# Reshaping a nanobody's interface with thioredoxin

The target is thioredoxin from Opitutaceae: MESTSSLVSHATVADFASVALDASADRLVLVDFWAGWCGPCKAMSPVLDEIASTHPDTVKVVKVDVDSEQKLALDHGIRALPTLLLIKDRAVVKQLVGLQSAAAISEAVAAA

The starting binder is a nanobody (VHH): EVQLVESGGGLVQAGGSLRLSCVASGITISDHGLAWYRQPPGNERDWVATIMRKLTLYADSVKGRFTVSRDNAKNTLYLQMNSLEPEDTATYYCWDNNNQIWGQGTLVTVSS

Here is the predicted structure of the unmutated complex.
Amino acid sequence: MESTSSLVSHATVADFASVALDASADRLVLVDFWAGWCGPCKAMSPVLDEIASTHPDTVKVVKVDVDSEQKLALDHGIRALPTLLLIKDRAVVKQLVGLQSAAAISEAVAAA
Amino acid sequence: EVQLVESGGGLVQAGGSLRLSCVASGITISDHGLAWYRQPPGNERDWVATIMRKLTLYADSVKGRFTVSRDNAKNTLYLQMNSLEPEDTATYYCWDNNNQIWGQGTLVTVSS
Repeated sequence: MESTSSLVSHATVADFASVALDASADRLVLVDFWAGWCGPCKAMSPVLDEIASTHPDTVKVVKVDVDSEQKLALDHGIRALPTLLLIKDRAVVKQLVGLQSAAAISEAVAAA
Repeated sequence: EVQLVESGGGLVQAGGSLRLSCVASGITISDHGLAWYRQPPGNERDWVATIMRKLTLYADSVKGRFTVSRDNAKNTLYLQMNSLEPEDTATYYCWDNNNQIWGQGTLVTVSS
């Protein structure tokens, strides 16, 4: 299985605690709940890629495909896509529901 | 043009059942994230249920009593409401996550 190294990670139920929660001690973790059929999710993806690439020491992006990881979506009460959770020190500090602009995400990141 | 139209509301006695429909026109809603919300008289709009391709979610207050489903051939979202209670009285709205649009609502009144 090929290992992918990037500033954007994809999480499963098995590794979410490591890649998102544990990682949130060092960087603000943006958890993006998405699906392949979700148009607004596709529109938000390049914004998240840009944020991860321009702030690699302070921000990490973790993606969760809700079709594959239904338990994670249920456990976090995901009601609409996309949903972006901002996690710091293993706690959700902010939730953004729906398509978000680069400015809105950047503002939320700065305030966390 | 692009519309979501709810129907099936009405007056029902406590303990009864209703099935609400939300027919989409001008768009195809297969594979969309779709939801039901309700607005009790004089209150804010509350989330009821969400259906995605592989995932359904319900508010705690309706779990076990309401079932969300869809019929892609009819371009229609449904809400089956059983064991209705007076506190279920509200205007019910459907919502399409992918297009970010609301229906105009259908009133459900549950009498004791």

The site runs from the target's Trp37 loop, past Asp67 and a helix bearing Gln70 and Leu74, to a loop spanning Gly77 to Leu81. The nanobody meets it mainly through CDR2 and CDR3. Numbering is sequential along each chain, and all substitutions are in the binder. Nothing here is measured: structures and outcomes alike are computed.

## Step 1: Gly33Ile/Thr56Ile

Placing isoleucines in CDR1 and CDR2 is expected to reduce affinity. Gly33 only grazes target Trp37, as Thr56 does Leu74. The variant cannot be placed reliably, so its contacts offer no explanation, and the starting design remains the current lead.

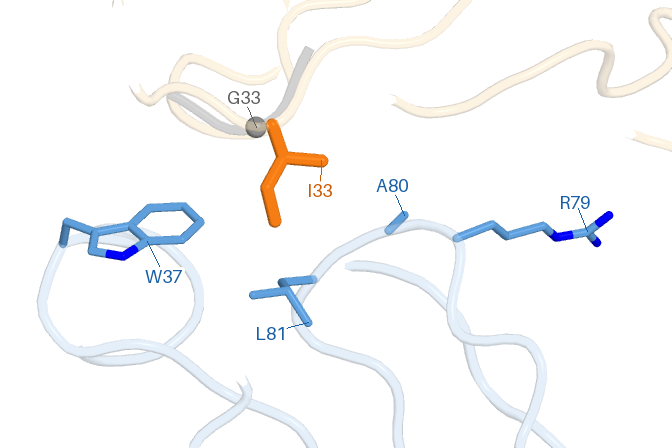
Gly33Ile, with the old residue gray and the new one orange, beside target Trp37, Arg79, Ala80 and Leu81 in blue. Throughout, dashed lines are the polar contacts of just the one model drawn; the discussion ignores those that don't recur across predictions.

## Step 2: Lys54Gln/Asn98Phe

Predicted affinity falls with this pair, which is dropped. In CDR2, Lys54 lies against target Asp67 and Gln70; in CDR3, Asn98 hydrogen-bonds to the Trp37 backbone. The new pose is uncertain, but losing either a positive charge near aspartate or a hydrogen-bonding amide could be costly.

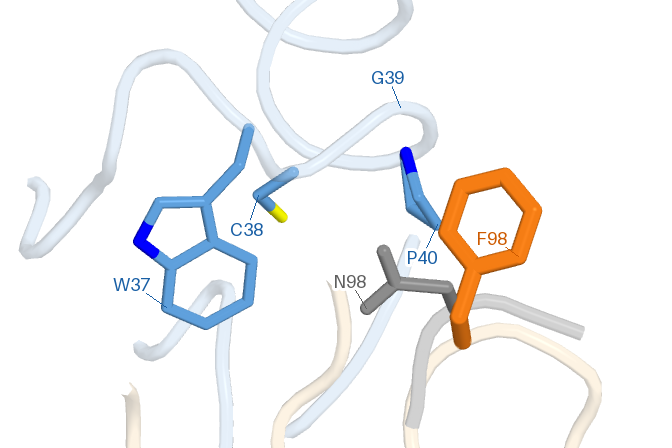
Asn98Phe beside target Trp37, Cys38, Gly39 and Pro40.

## Step 3: Met52Ala/Leu57Val

Shortening these CDR2 side chains is expected to reduce affinity, so the current lead stands. Met52 contacts target Trp37, Ala80 and Leu81, while Leu57 covers Leu74 and Ile78. Smaller residues probably leave this hydrophobic surface underfilled, though no dependable pose confirms it.

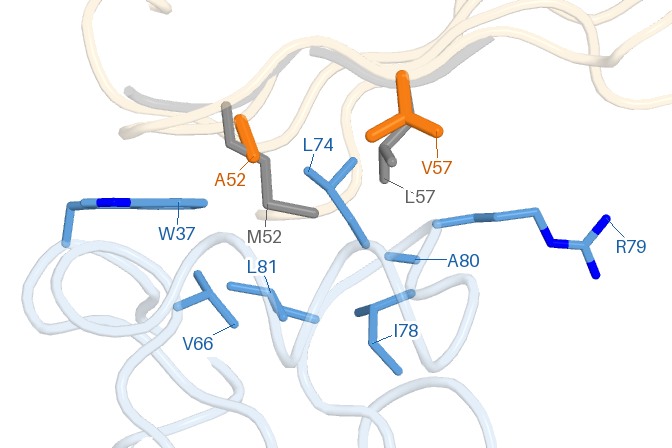
Met52Ala/Leu57Val overlaid on the earlier pose, near target Trp37, Leu74, Ile78 and Leu81.

## Step 4: Gly33Ala/Leu57Ile

Together these substitutions are expected to enhance affinity greatly, and both enter the current lead. Ala33 rests a methyl group against target Trp37, which glycine hardly reached. Ile57 keeps target Leu74 but gives up Ile78.

Elsewhere, binder Asn97 gains contact with Ala80, Arg53 loses its salt bridge to Asp67, and Asn98 loses its hydrogen bond and packing with Trp37. A snugger fit of alanine against the indole may outweigh those losses, but neither substitution is tested alone.

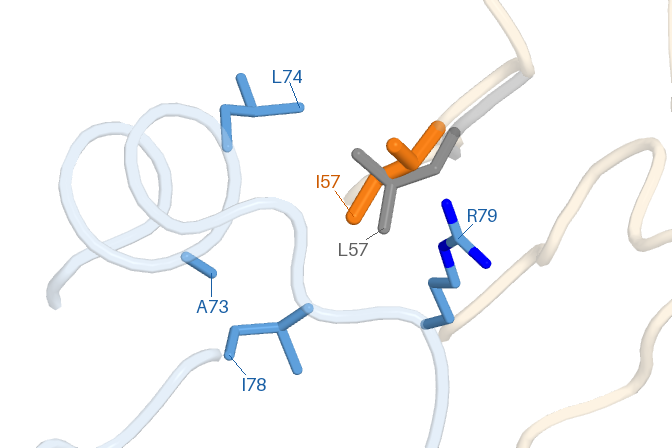
Leu57Ile beside target Ala73, Leu74, Ile78 and Arg79.

## Step 5: Lys54Tyr/Asn97Trp

A large drop in predicted affinity rules out these aromatics. In the current lead, Lys54 touches target Asp67, while CDR3's Asn97 sits against Ala80 and Leu81 and hydrogen-bonds to the latter's backbone. No clear pose emerges; tryptophan may be too bulky there, and the lost lysine charge may also matter.

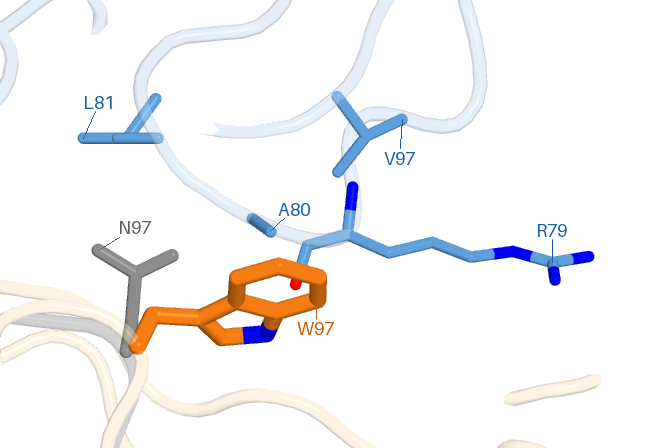
Asn97Trp overlaid on the earlier pose, near target Arg79, Ala80, Leu81 and Val97.

## Step 6: Ala33Ile/Asn98Asp

This combination is expected to reduce affinity sharply and is discarded. Ala33 fits against target Trp37, while Asn98 now only skims the loop from Trp37 to Pro40. The variant's placement is unresolved. As in step 1, isoleucine may crowd the tryptophan, although a second substitution clouds each case.

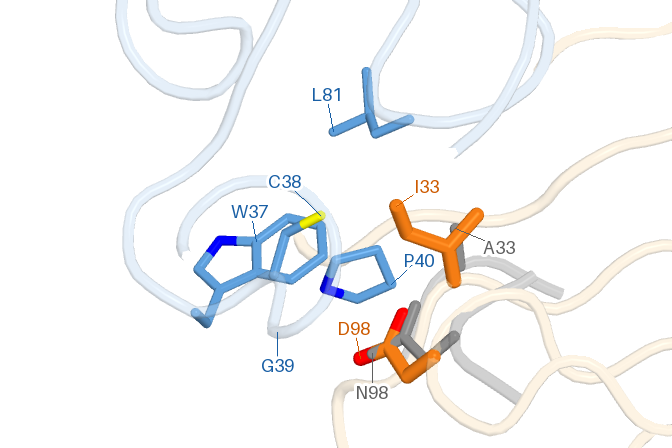
Ala33Ile/Asn98Asp beside target Trp37, Cys38, Gly39, Pro40 and Leu81.

## Step 7: His32Ser/Leu55Tyr

Predicted affinity rises substantially with this pair, and both substitutions are carried forward. Position 32 in CDR1 stays at the fringe of target Trp37. In CDR2, Tyr55 retains leucine's contacts with target Gln70 and Leu74, reaches Val66 and Ala73, and hydrogen-bonds to the Ile78 backbone.

Binder Met52 also picks up Arg79 and Ala80, and Arg53 meets Asp67, while Asn97 leaves Ala80. A ring that covers the helix and anchors its hydroxyl is the likelier source of the gain, though serine may contribute.

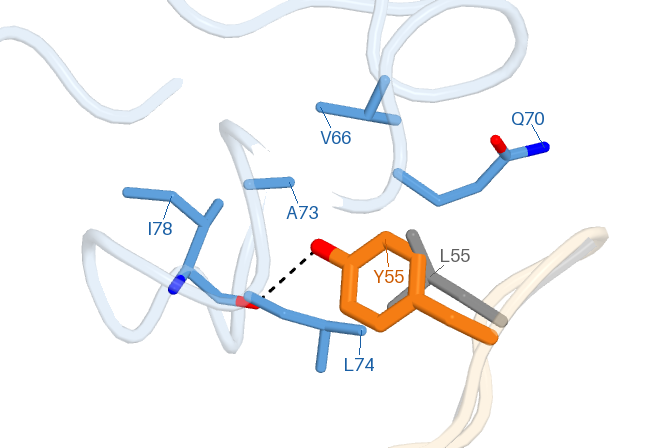
Leu55Tyr among target Val66, Gln70, Ala73, Leu74 and Ile78.

## Step 8: Arg53Phe/Asn98Leu

Making these positions hydrophobic is expected to reduce affinity severely, leaving the current lead in place. Arg53 in CDR2 spans target Trp37 and Asp67; Asn98 touches Pro40 and once more hydrogen-bonds to the Trp37 backbone. There is no trustworthy new pose, but neither replacement side chain can serve a polar partner, which may explain the loss.

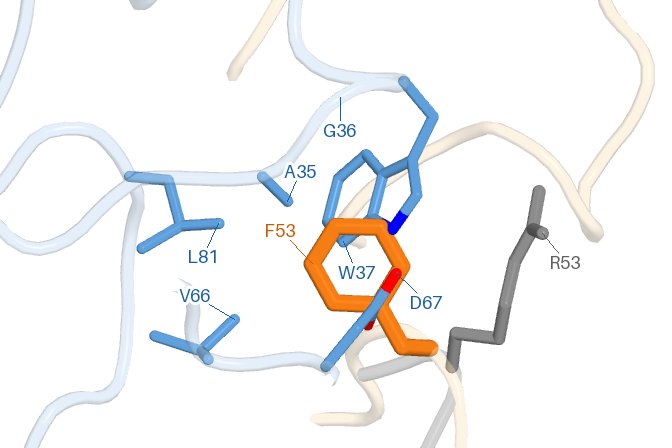
Arg53Phe overlaid on the earlier pose, near target Trp37, Val66 and Asp67.

## Step 9: Thr56Tyr/Asn98Asp

Much weaker binding is predicted for this pair, and it is set aside. Tyr56, like threonine, scarcely reaches target Leu74. Asp98 keeps Pro40 but loses the Trp37 backbone hydrogen bond, plausibly because a carboxylate cannot donate one.

CDR2 contacts shift too: Tyr55 gains Ile78 packing and a hydrogen bond to the Ala73 backbone, but Arg53 and Lys54 lose their packing against Asp67, and Lys54 leaves Gln70. Either substitution could be responsible.

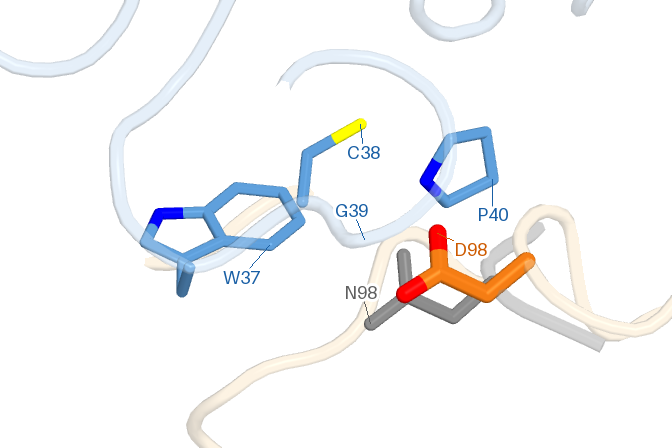
Asn98Asp beside target Trp37, Cys38, Gly39 and Pro40.

## Step 10: Asp31Asn

Neutralizing this CDR1 residue is expected to leave affinity essentially unchanged, and Asp31 stays. Either side chain merely brushes target Trp37, suggesting that the charge matters little at this edge.

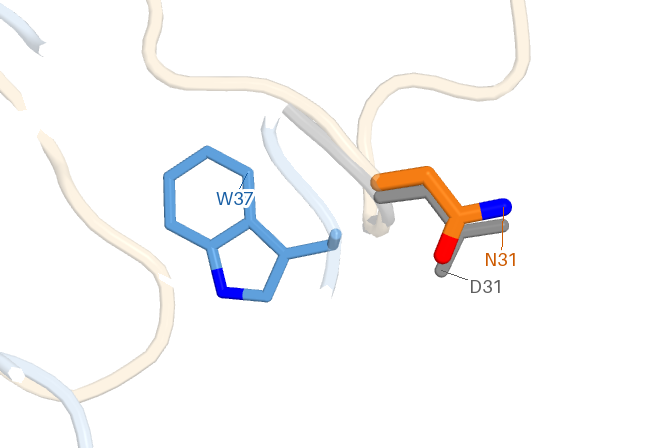
Asp31Asn near target Trp37.

## Step 11: Asp31Met/Trp95Ile

These substitutions lower predicted affinity and are not kept. Met31 makes real contact with target Trp37, but in CDR3, Ile95 fails to replace tryptophan against Ala80. Binder Asn97 also loses its hold on Leu81, including the hydrogen bond, and Asn98 loses its bond to Trp37. The large ring may help position CDR3, though its role is not isolated.

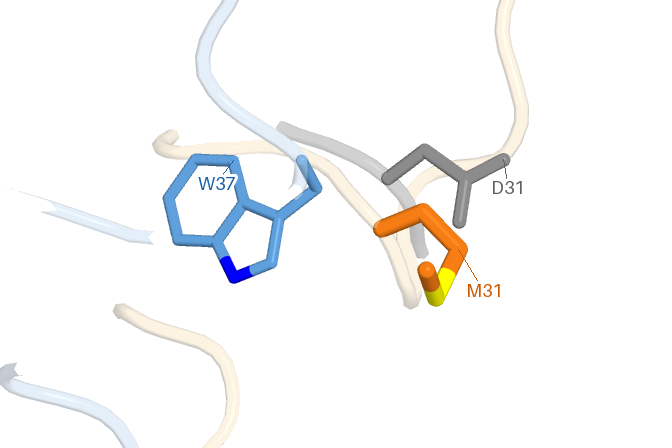
Asp31Met near target Trp37.

## Step 12: Gln100Asp

Aspartate at this CDR3 position is expected to enhance affinity, and it joins the current lead. Neither residue touches the target consistently, so contacts do not explain the gain. An effect on loop conformation or longer-range electrostatics is possible.

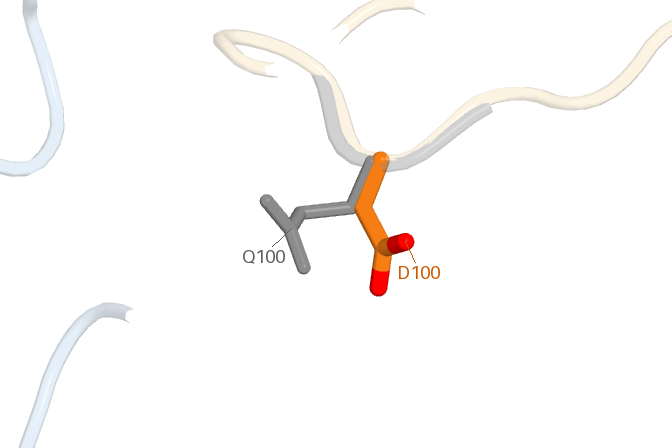
Gln100Asp, with no target residue close enough to draw.

## Step 13: Met52Ile/Asn97Val

With these branched side chains, predicted affinity drops steeply, and the current lead holds. Ile52 keeps target Trp37 and Leu81 but lacks methionine's reach to Arg79 and Ala80. Val97 touches Ala80 instead of Leu81, forfeiting the backbone hydrogen bond.

Binder Lys54 also leaves Asp67 and Gln70, and Ile57 leaves Arg79, although Tyr55 gains Ile78 packing. Short, stiff side chains seem poorly suited to following this target loop.

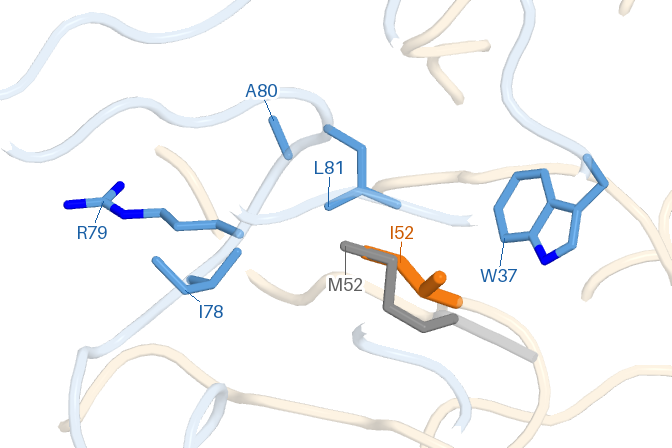
Met52Ile among target Trp37, Ile78, Arg79, Ala80 and Leu81.

## Step 14: Thr50Asp/Arg53Lys

This CDR2 pair is expected to reduce affinity greatly and is rejected. Asp50 still lies against target Arg79 but loses threonine's hydrogen bond to its backbone. Lys53 keeps Trp37 but abandons Asp67, with which the current lead's arginine again forms a salt bridge.

Binder Met52 also loses Trp37 and Asn98 loses Pro40, while Asn97 gains Ala80. Complementary charge alone appears insufficient without suitable hydrogen-bond geometry.

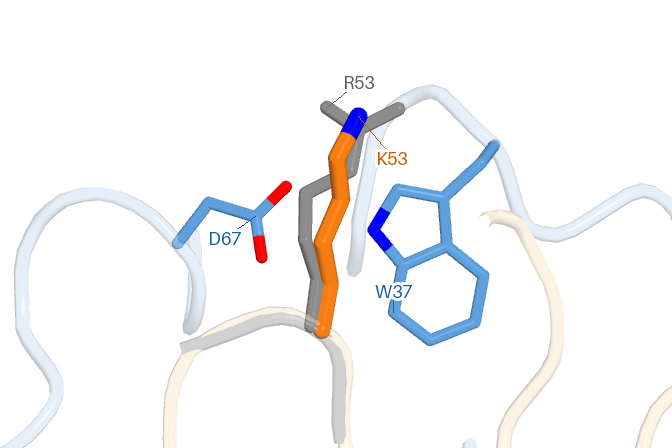
Arg53Lys beside target Trp37 and Asp67.

## Step 15: Asn97Tyr

On its own, this substitution brings a large loss of predicted affinity, so Asn97 remains. Tyrosine contacts target Ala80 and Leu81 but lacks asparagine's hydrogen bond to the Leu81 backbone. Binder Trp95 loses Ala80, and Asn98 its bond to Trp37, suggesting that the ring unsettles neighboring CDR3 residues.

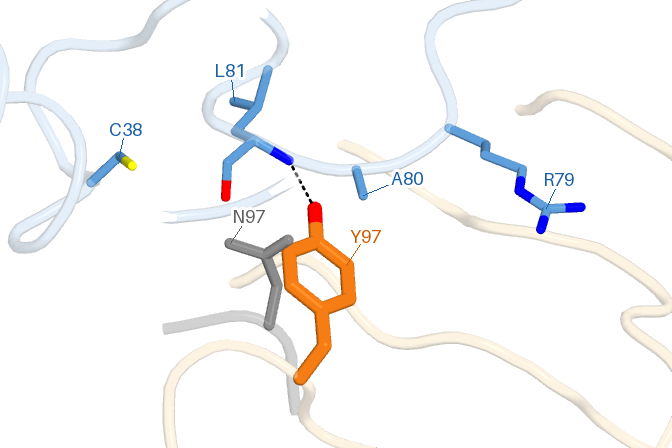
Asn97Tyr beside target Cys38, Arg79, Ala80 and Leu81.

## Step 16: Arg53Asn

Asparagine here is expected to reduce affinity sharply, and arginine is retained. Asn53 hydrogen-bonds to target Asp67 but supplies neither the salt bridge nor the packing against Trp37. Binder Lys54 leaves Asp67 and Gln70, while Tyr55 trades Val66 for Ile78 packing and an Ala73 backbone bond. Given the phenylalanine and lysine variants too, arginine's length and flat, charged tip probably both matter.

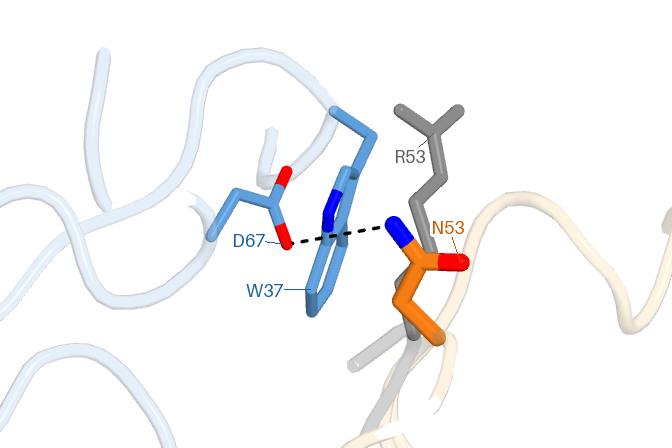
Arg53Asn beside target Trp37 and Asp67.

## What this target wants

The best design carries His32Ser/Gly33Ala/Leu55Tyr/Leu57Ile/Gln100Asp and is predicted, with a confidently modelled interface, to bind far better than the start.

Its sequence is: EVQLVESGGGLVQAGGSLRLSCVASGITISDSALAWYRQPPGNERDWVATIMRKYTIYADSVKGRFTVSRDNAKNTLYLQMNSLEPEDTATYYCWDNNNDIWGQGTLVTVSS

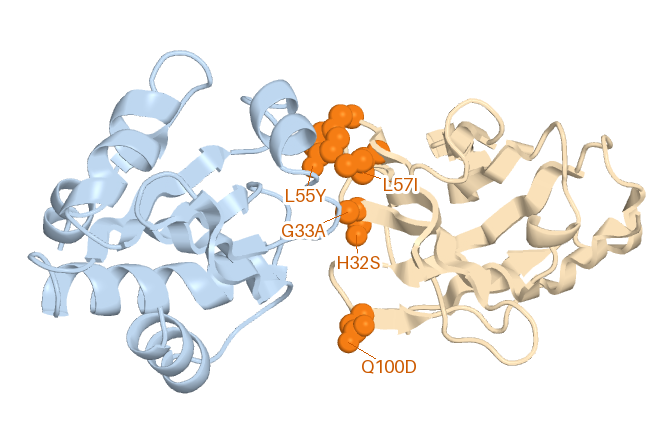
The final complex, with the target pale blue, the binder pale orange and side chains that differ from the start as orange spheres.

The predictions favor an interface centered on CDR2. Flexible Met52 spans target Trp37 and the Arg79 to Leu81 stretch, Arg53 links Trp37 to Asp67, and Lys54 lies along Asp67 and Gln70. Tyr55 provides a hydroxyl-tipped ring against the helix, with aliphatic Ile57 beside Leu74. In CDR1, small Ala33 fits against Trp37. These last three arrive in paired substitutions, so their individual shares are uncertain.

Small, neutral polar side chains are favored along the target's backbone: binder Thr50 at Arg79, Asn97 at Leu81 and Asn98 at Trp37. Framework Trp47 and CDR3's Trp95 add broad surfaces against target Arg79 and Ala80, respectively, while Asp100 helps without steady contact.

The predictions argue most directly against shortening Arg53 to asparagine or putting an aromatic at binder position 97. Paired substitutions also caution against bulk at 33, trimming Met52 or Trp95, replacing Lys54, and exchanging the backbone-bonding side chains for acidic or hydrophobic ones.